# Tuning a minibinder against Brettanomyces DEKNAAC104042

The target is DEKNAAC104042, from Brettanomyces.

Target sequence: MPFTTTLATTIVPDFQILLTVPTNSDAHTIPITLHVSKEGANTKLGAYVYSIVDTRRSERTVYQSLLNNSDEESVDLAKKLGTLVSRRYSVPSYVSVSGEVGIEEYLPMSREVIRVIEEQGMS

Starting binder: SYSDEDELDALYAEIIEELIPYLKKRKSKKEFLRALRKILEDVKEYSNSPPMEEIAKKIEEEIKEAQQ

Computed backbone of the complex, before any changes:
């Protein structure tokens, strides 16, 4: 049974992560959705990336489609988060990054995302 | 293979190893050094596990090389 979870984080002031993680599901096609906002839940959509992984081959190639453009660093961040999540969990992902979030925030952000997903029992 | 806690730290070390060349390609020398110093600080505050100690060492080497 898939379910939705919400995460608020304090790793960067006014920085918020909203995450939906499927759990207790037989379906590997239910995507993870991830929304990162520097200025809270009422910010614009921002960079928006769809990622899918080819699990038939050991390379686990990730294919990405840019669904909404934004500043270069936000797009890069959305792509990196999408690659990380889809490759690690073998599921599609939707990632949006709103606000001017620097790429150097990728490490603490990825740590929080992985922590939350692991707590939901997805692996 | 690492312990359960070390497995996550190993993943973060891999993330950092992939991030370093990306930053080097996209950032100016000053911005690259600033990012590496911030990452190094975060790594040292995060954990003293073998993967974190090893990556901290690599980051220090990158900083030294980038300065000279």

Every structure and outcome here is a computer prediction, and none has been tested at the bench.

## 1. Lys27 and Lys38

Q: Would you expect phenylalanine in place of the binder's Lys27, with glycine in place of Lys38, to destabilise the complex?

A: Yes, it is predicted to be greatly destabilised. In the starting binder, our first parent sequence, loop residue Lys27 forms a salt bridge with target Glu73. Lys38, on the second helix, pairs with target Glu105 and rests against Glu104. Losing these positive charges probably hurts, but the mutant has no reliable pose to inspect.

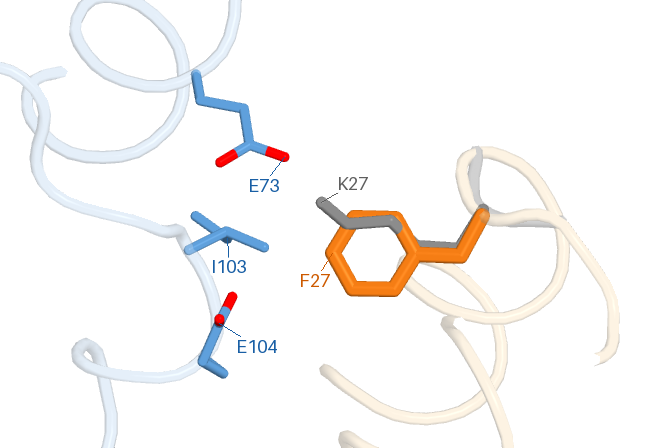
Phenylalanine in place of Lys27 near target Glu73, Ile103 and Glu104, with the old side chain gray, the new one orange and target residues blue. The close-ups each come from a single predicted structure, whose polar contacts are dashed; the text counts only contacts that most of the models share.

## 2. Lys27 and Ala35

Q: Is predicted binding diminished with tyrosines in place of the binder's Lys27 and Ala35?

A: Yes, diminished. Tyrosine cannot reproduce the salt bridge to target Glu73, and may be too bulky where Ala35 grazes target Glu104. The pose is uncertain, and either substitution could be responsible.

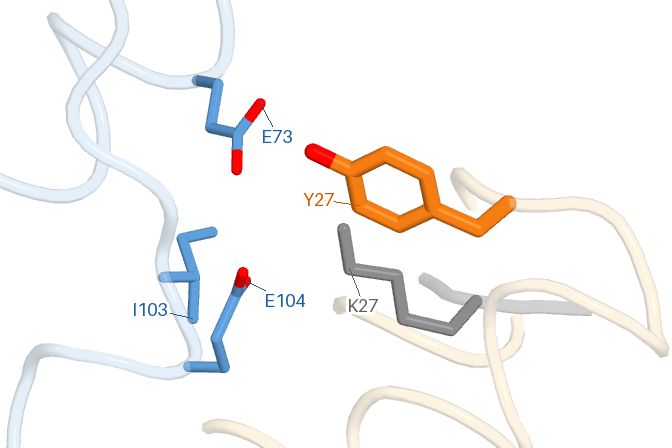
Tyrosine in place of Lys27, with target Glu73, Ile103 and Glu104.

## 3. Ala35 and Lys38

Q: With serine in place of Ala35 and glutamate in place of Lys38, is the mutant affinity-enhancing, affinity-reducing or neutral?

A: Affinity-reducing, by prediction. Neither new residue keeps a steady hold on the target. Charge reversal beside target Glu104 and Glu105 is a plausible cause, though serine may contribute. A new salt bridge from binder Glu18 to target Lys80 does not compensate.

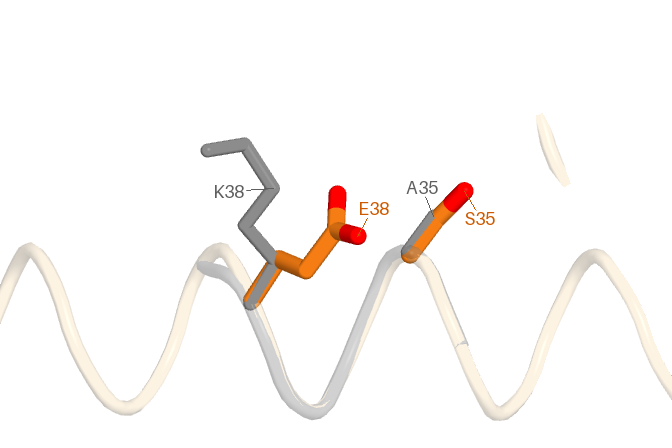
Glutamate in place of Lys38 and serine in place of Ala35, with no target residue close enough to draw.

## 4. Tyr22 and Lys38

Q: Is binding gained or reduced with phenylalanine in place of Tyr22 and threonine in place of Lys38?

A: Reduced, in the model. Tyr22, on the binder's first helix, hydrogen-bonds to target Asp76 and packs against it, Lys80 and Ile103. Phenylalanine lacks the hydroxyl and lies against target Glu72, Glu73 and Asp76. Threonine also gives up the salt bridge to target Glu105, so the effects cannot be separated.

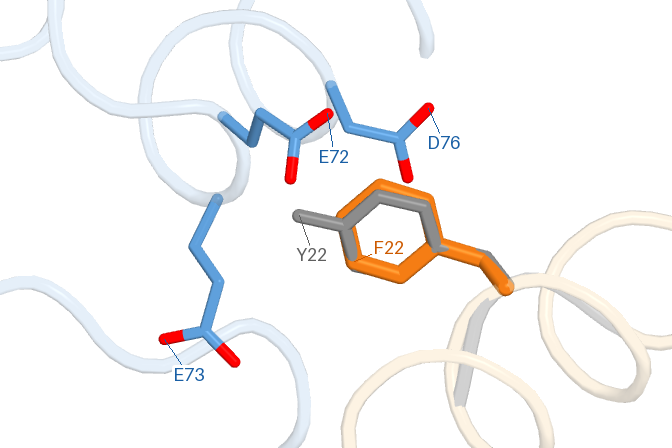
Phenylalanine in place of Tyr22, with target Glu72, Glu73 and Asp76.

## 5. Asp42

Q: What is the expected binding outcome of alanine in place of the binder's Asp42?

A: Probably diminished binding. This second-helix aspartate only brushes target Pro108 and Arg111, and alanine similarly brushes Leu107 and Pro108. Binder Tyr22 loses its hydrogen bond to target Asp76, but other contacts form, leaving no clear explanation.

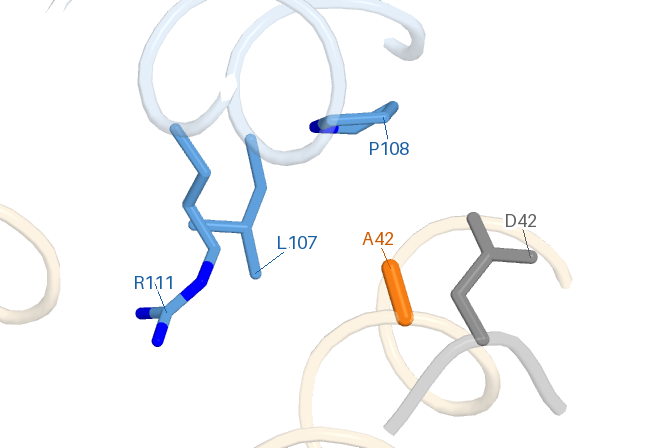
Alanine in place of Asp42, with target Leu107, Pro108 and Arg111.

## 6. Arg26

Q: Would you expect glycine in place of the binder's Arg26 to destabilise the complex?

A: Yes, it is likely destabilised. Arg26 forms salt bridges from the end of the first helix to target Glu72 and Asp76. Glycine has no side chain to reach them, and binder Tyr22's hydrogen bond to Asp76 disappears too. This acidic patch appears to need a positive partner.

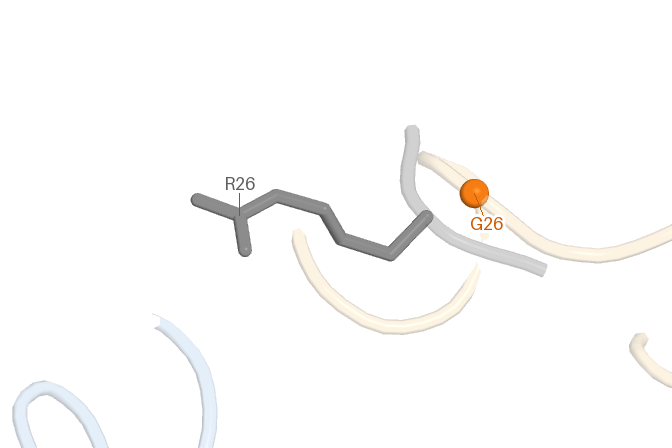
Glycine in place of Arg26, with no target residue near enough to show.

## 7. Lys38

Q: Is modelled binding diminished with leucine in place of the binder's Lys38?

A: Yes, diminished. Leucine keeps neither the packing against target Glu104 nor the salt bridge to Glu105. As a lone substitution, it suggests that lysine's reach and charge matter, consistent with the earlier mutants here.

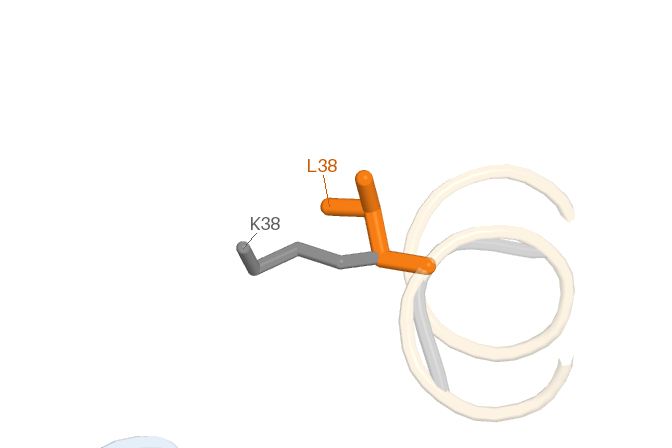
Leucine in place of Lys38, with no target residue within drawing range.

## 8. Leu19

Q: How would you classify phenylalanine in place of Leu19: affinity-enhancing, affinity-reducing or neutral?

A: The prediction is affinity-reducing. Leu19, on the binder's first helix, packs against target Tyr106. Phenylalanine also reaches target Lys80 and Ile103, but binder Lys38 loses its salt bridge to Glu105. The larger ring may shift how the binder sits.

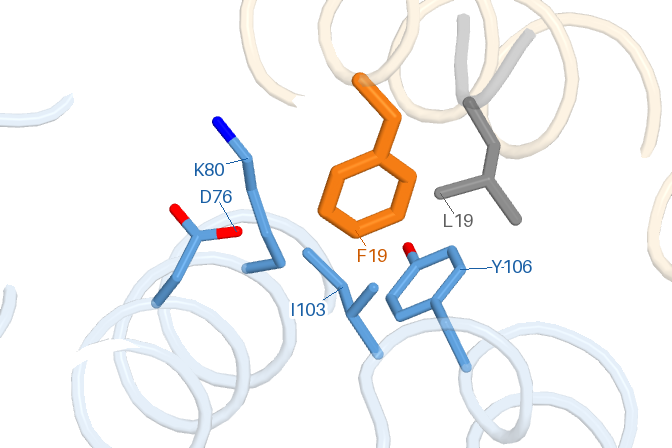
Phenylalanine in place of Leu19, with target Asp76, Lys80, Ile103 and Tyr106.

## 9. Leu11

Q: Is binding gained or reduced with glutamate in place of the binder's Leu11?

A: Gained, according to the model. This first-helix leucine packs against target Arg88 and Ile114, whereas glutamate only grazes Arg88. Elsewhere, binder Glu18 pairs with target Lys80, and binder Asp42 settles against target Pro108, albeit near the like-charged Glu105. Negative charge may suit the surface around Arg88 even without a direct salt bridge. This mutant becomes the parent sequence.

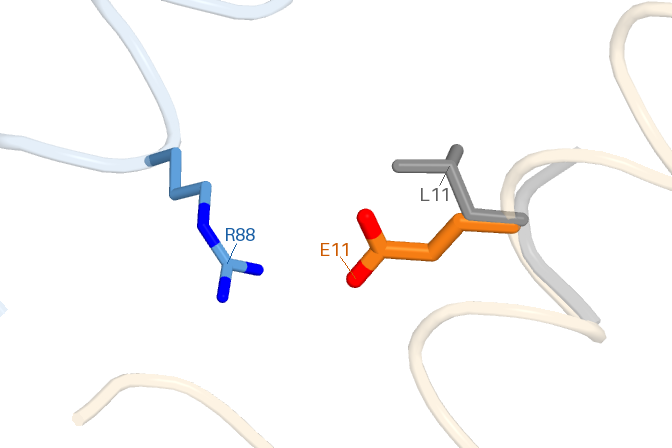
Glutamate in place of Leu11, with target Arg88.

## 10. Glu11

Q: What binding outcome is expected with lysine in place of the binder's Glu11?

A: Probably much diminished binding. No dependable pose emerges, but repulsion from target Arg88 would fit the order at this position: negative glutamate, then neutral leucine, then positive lysine. Glutamate stays.

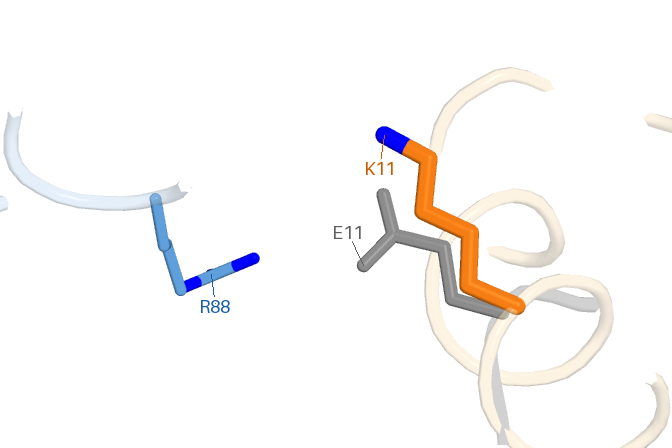
Lysine in place of Glu11, with target Arg88.

## 11. Ala35

Q: Would you expect glycine in place of the binder's Ala35 to destabilise the complex?

A: Yes, destabilisation is likely. In the current parent sequence, alanine's methyl group packs against target Glu104, which glycine hardly reaches. Glycine may also loosen the second helix.

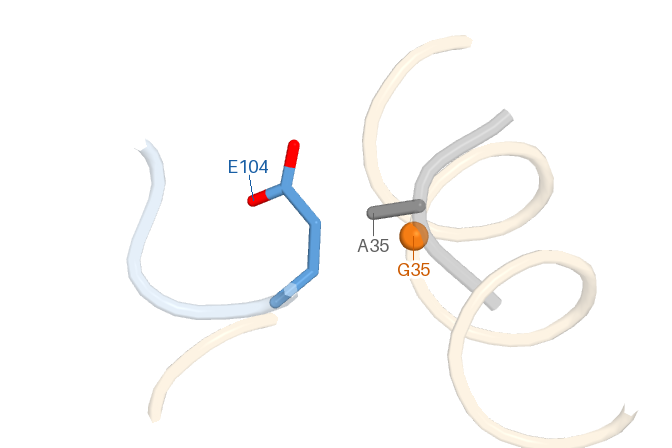
Glycine in place of Ala35, with target Glu104.

## 12. Leu19 and Lys27

Q: Is predicted binding diminished with isoleucine in place of Leu19 and arginine in place of Lys27?

A: No, it is enhanced. Arginine keeps the salt bridge to target Glu73 and adds one to Glu104, as its broad charged tip allows. Leu19 had been lying against target Lys80 and Ile103; isoleucine meets Ile103 and Tyr106. Binder Tyr22 switches its hydrogen bond from target Asp76 to the backbone of Glu73. Neither substitution can be credited alone, and both enter the parent sequence.

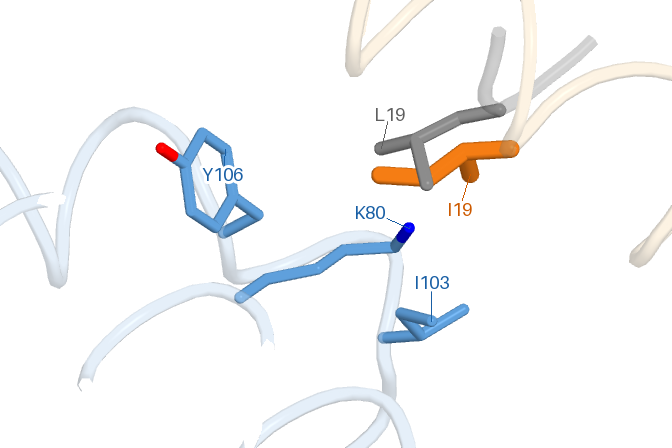
Isoleucine in place of Leu19, with target Lys80, Ile103 and Tyr106.

## 13. Leu8

Q: Is glutamine in place of the binder's Leu8 affinity-enhancing, affinity-reducing or neutral?

A: It is computed to be affinity-reducing. Early in the first helix, leucine packs against target Ile114. Glutamine instead lies against target Arg88 and hydrogen-bonds to it. An exposed hydrogen bond, competing with water, may not repay the lost hydrophobic contact.

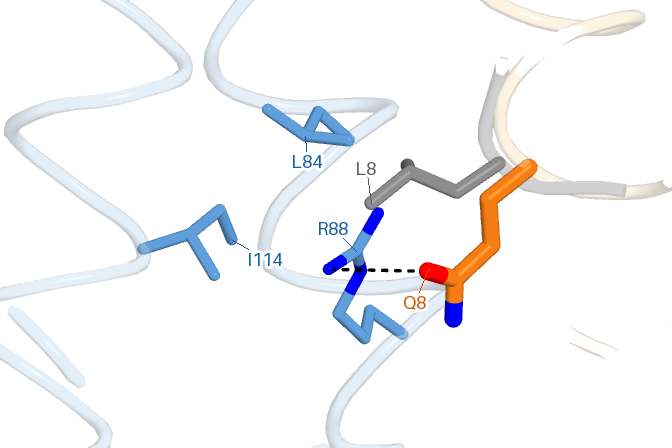
Glutamine in place of Leu8, with target Leu84, Arg88 and Ile114.

## 14. Arg26 and Arg27

Q: Is binding gained or reduced with methionine in place of Arg26 and glycine in place of Arg27?

A: Sharply reduced, by prediction. Binder Arg26 pairs with target Glu72, and Arg27 with Glu73 and Glu104. Neither replacement is charged, which probably explains why the model no longer places the binder convincingly.

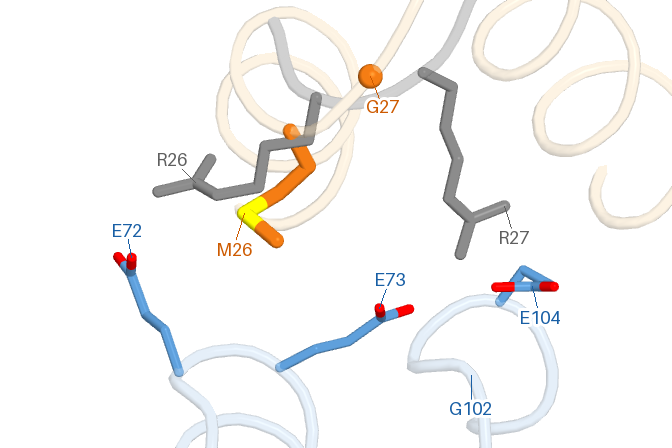
Methionine in place of Arg26 and glycine in place of Arg27, with target Glu72, Glu73, Gly102 and Glu104.

## 15. Ile15

Q: What is the expected binding outcome of alanine in place of the binder's Ile15?

A: Probably improved binding. Isoleucine packs against target Lys80 and Tyr106, while alanine keeps only Tyr106. However, binder Glu11 now reaches target Leu84, and binder Tyr12 regains packing against target Arg111. The smaller side chain may let the first helix settle closer. This is the new parent sequence.

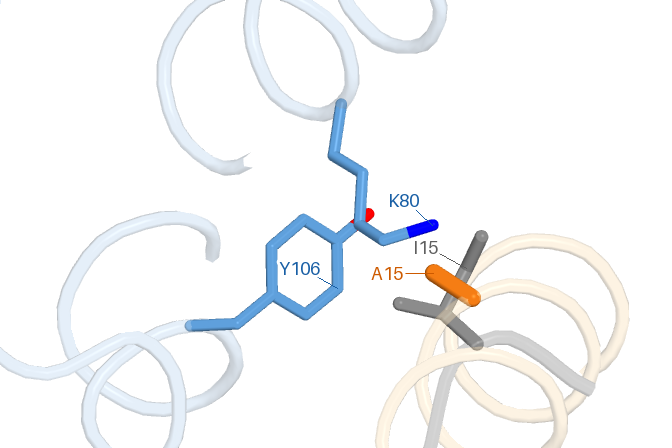
Alanine in place of Ile15, with target Lys80 and Tyr106.

## 16. Asp4

Q: Would you expect arginine in place of the binder's Asp4 to destabilise the complex?

A: No, stability likely stays about the same. Aspartate, near the start of the first helix, has no lasting contact with the target. Arginine packs against target Arg88 but brings like charges together, and the effects may cancel. Aspartate is retained.

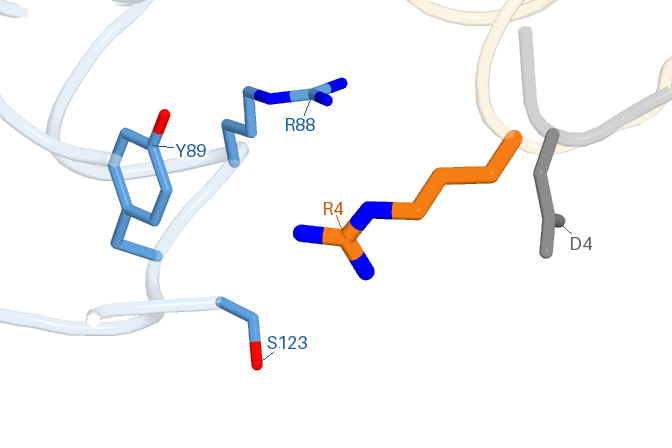
Arginine in place of Asp4, with target Arg88, Tyr89 and Ser123.

## What this target wants

The best design is mutant 15, carrying Glu11, Ala15, Ile19 and Arg27. It has a confidently modelled interface and is predicted to bind far better than the starting binder.

Final binder: SYSDEDELDAEYAEAIEEIIPYLKKRRSKKEFLRALRKILEDVKEYSNSPPMEEIAKKIEEEIKEAQQ

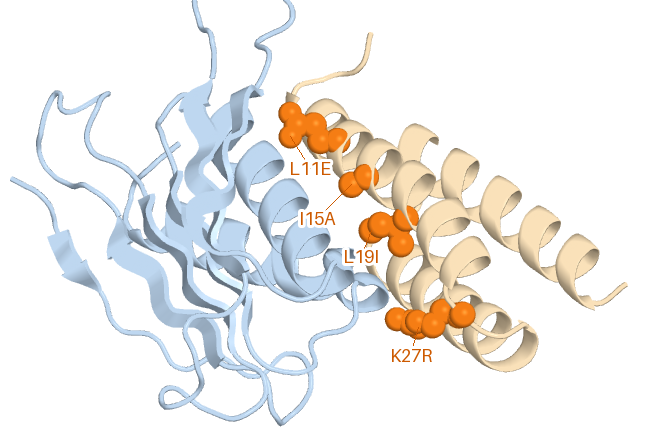
The final complex, with the target pale blue, the binder pale orange and the substituted side chains as orange spheres.

The predictions favor long, positive side chains facing the target's acidic residues: binder Arg26 at Glu72, Arg27 at Glu73 and Glu104, and Lys38 at Glu105. Every mutant that removes one of these charges fares worse. Toward the target's basic residues they favor glutamate, with binder Glu11 near Arg88 and Glu18 paired with Lys80.

In between, they favor modestly sized hydrophobic residues. Binder Ala15 and Ile19 meet target Tyr106, Ile19 and Leu23 meet Ile103, and Ile16 meets Leu107. Binder Tyr12 spans target Leu84 to Arg111, while Tyr22 offers both packing and a hydrogen bond at target Glu73.

On the binder, the predictions also favor keeping Leu8, Ala35 and Asp42, and avoiding lysine at 11, phenylalanine at 19 and glycine at 26 or 35.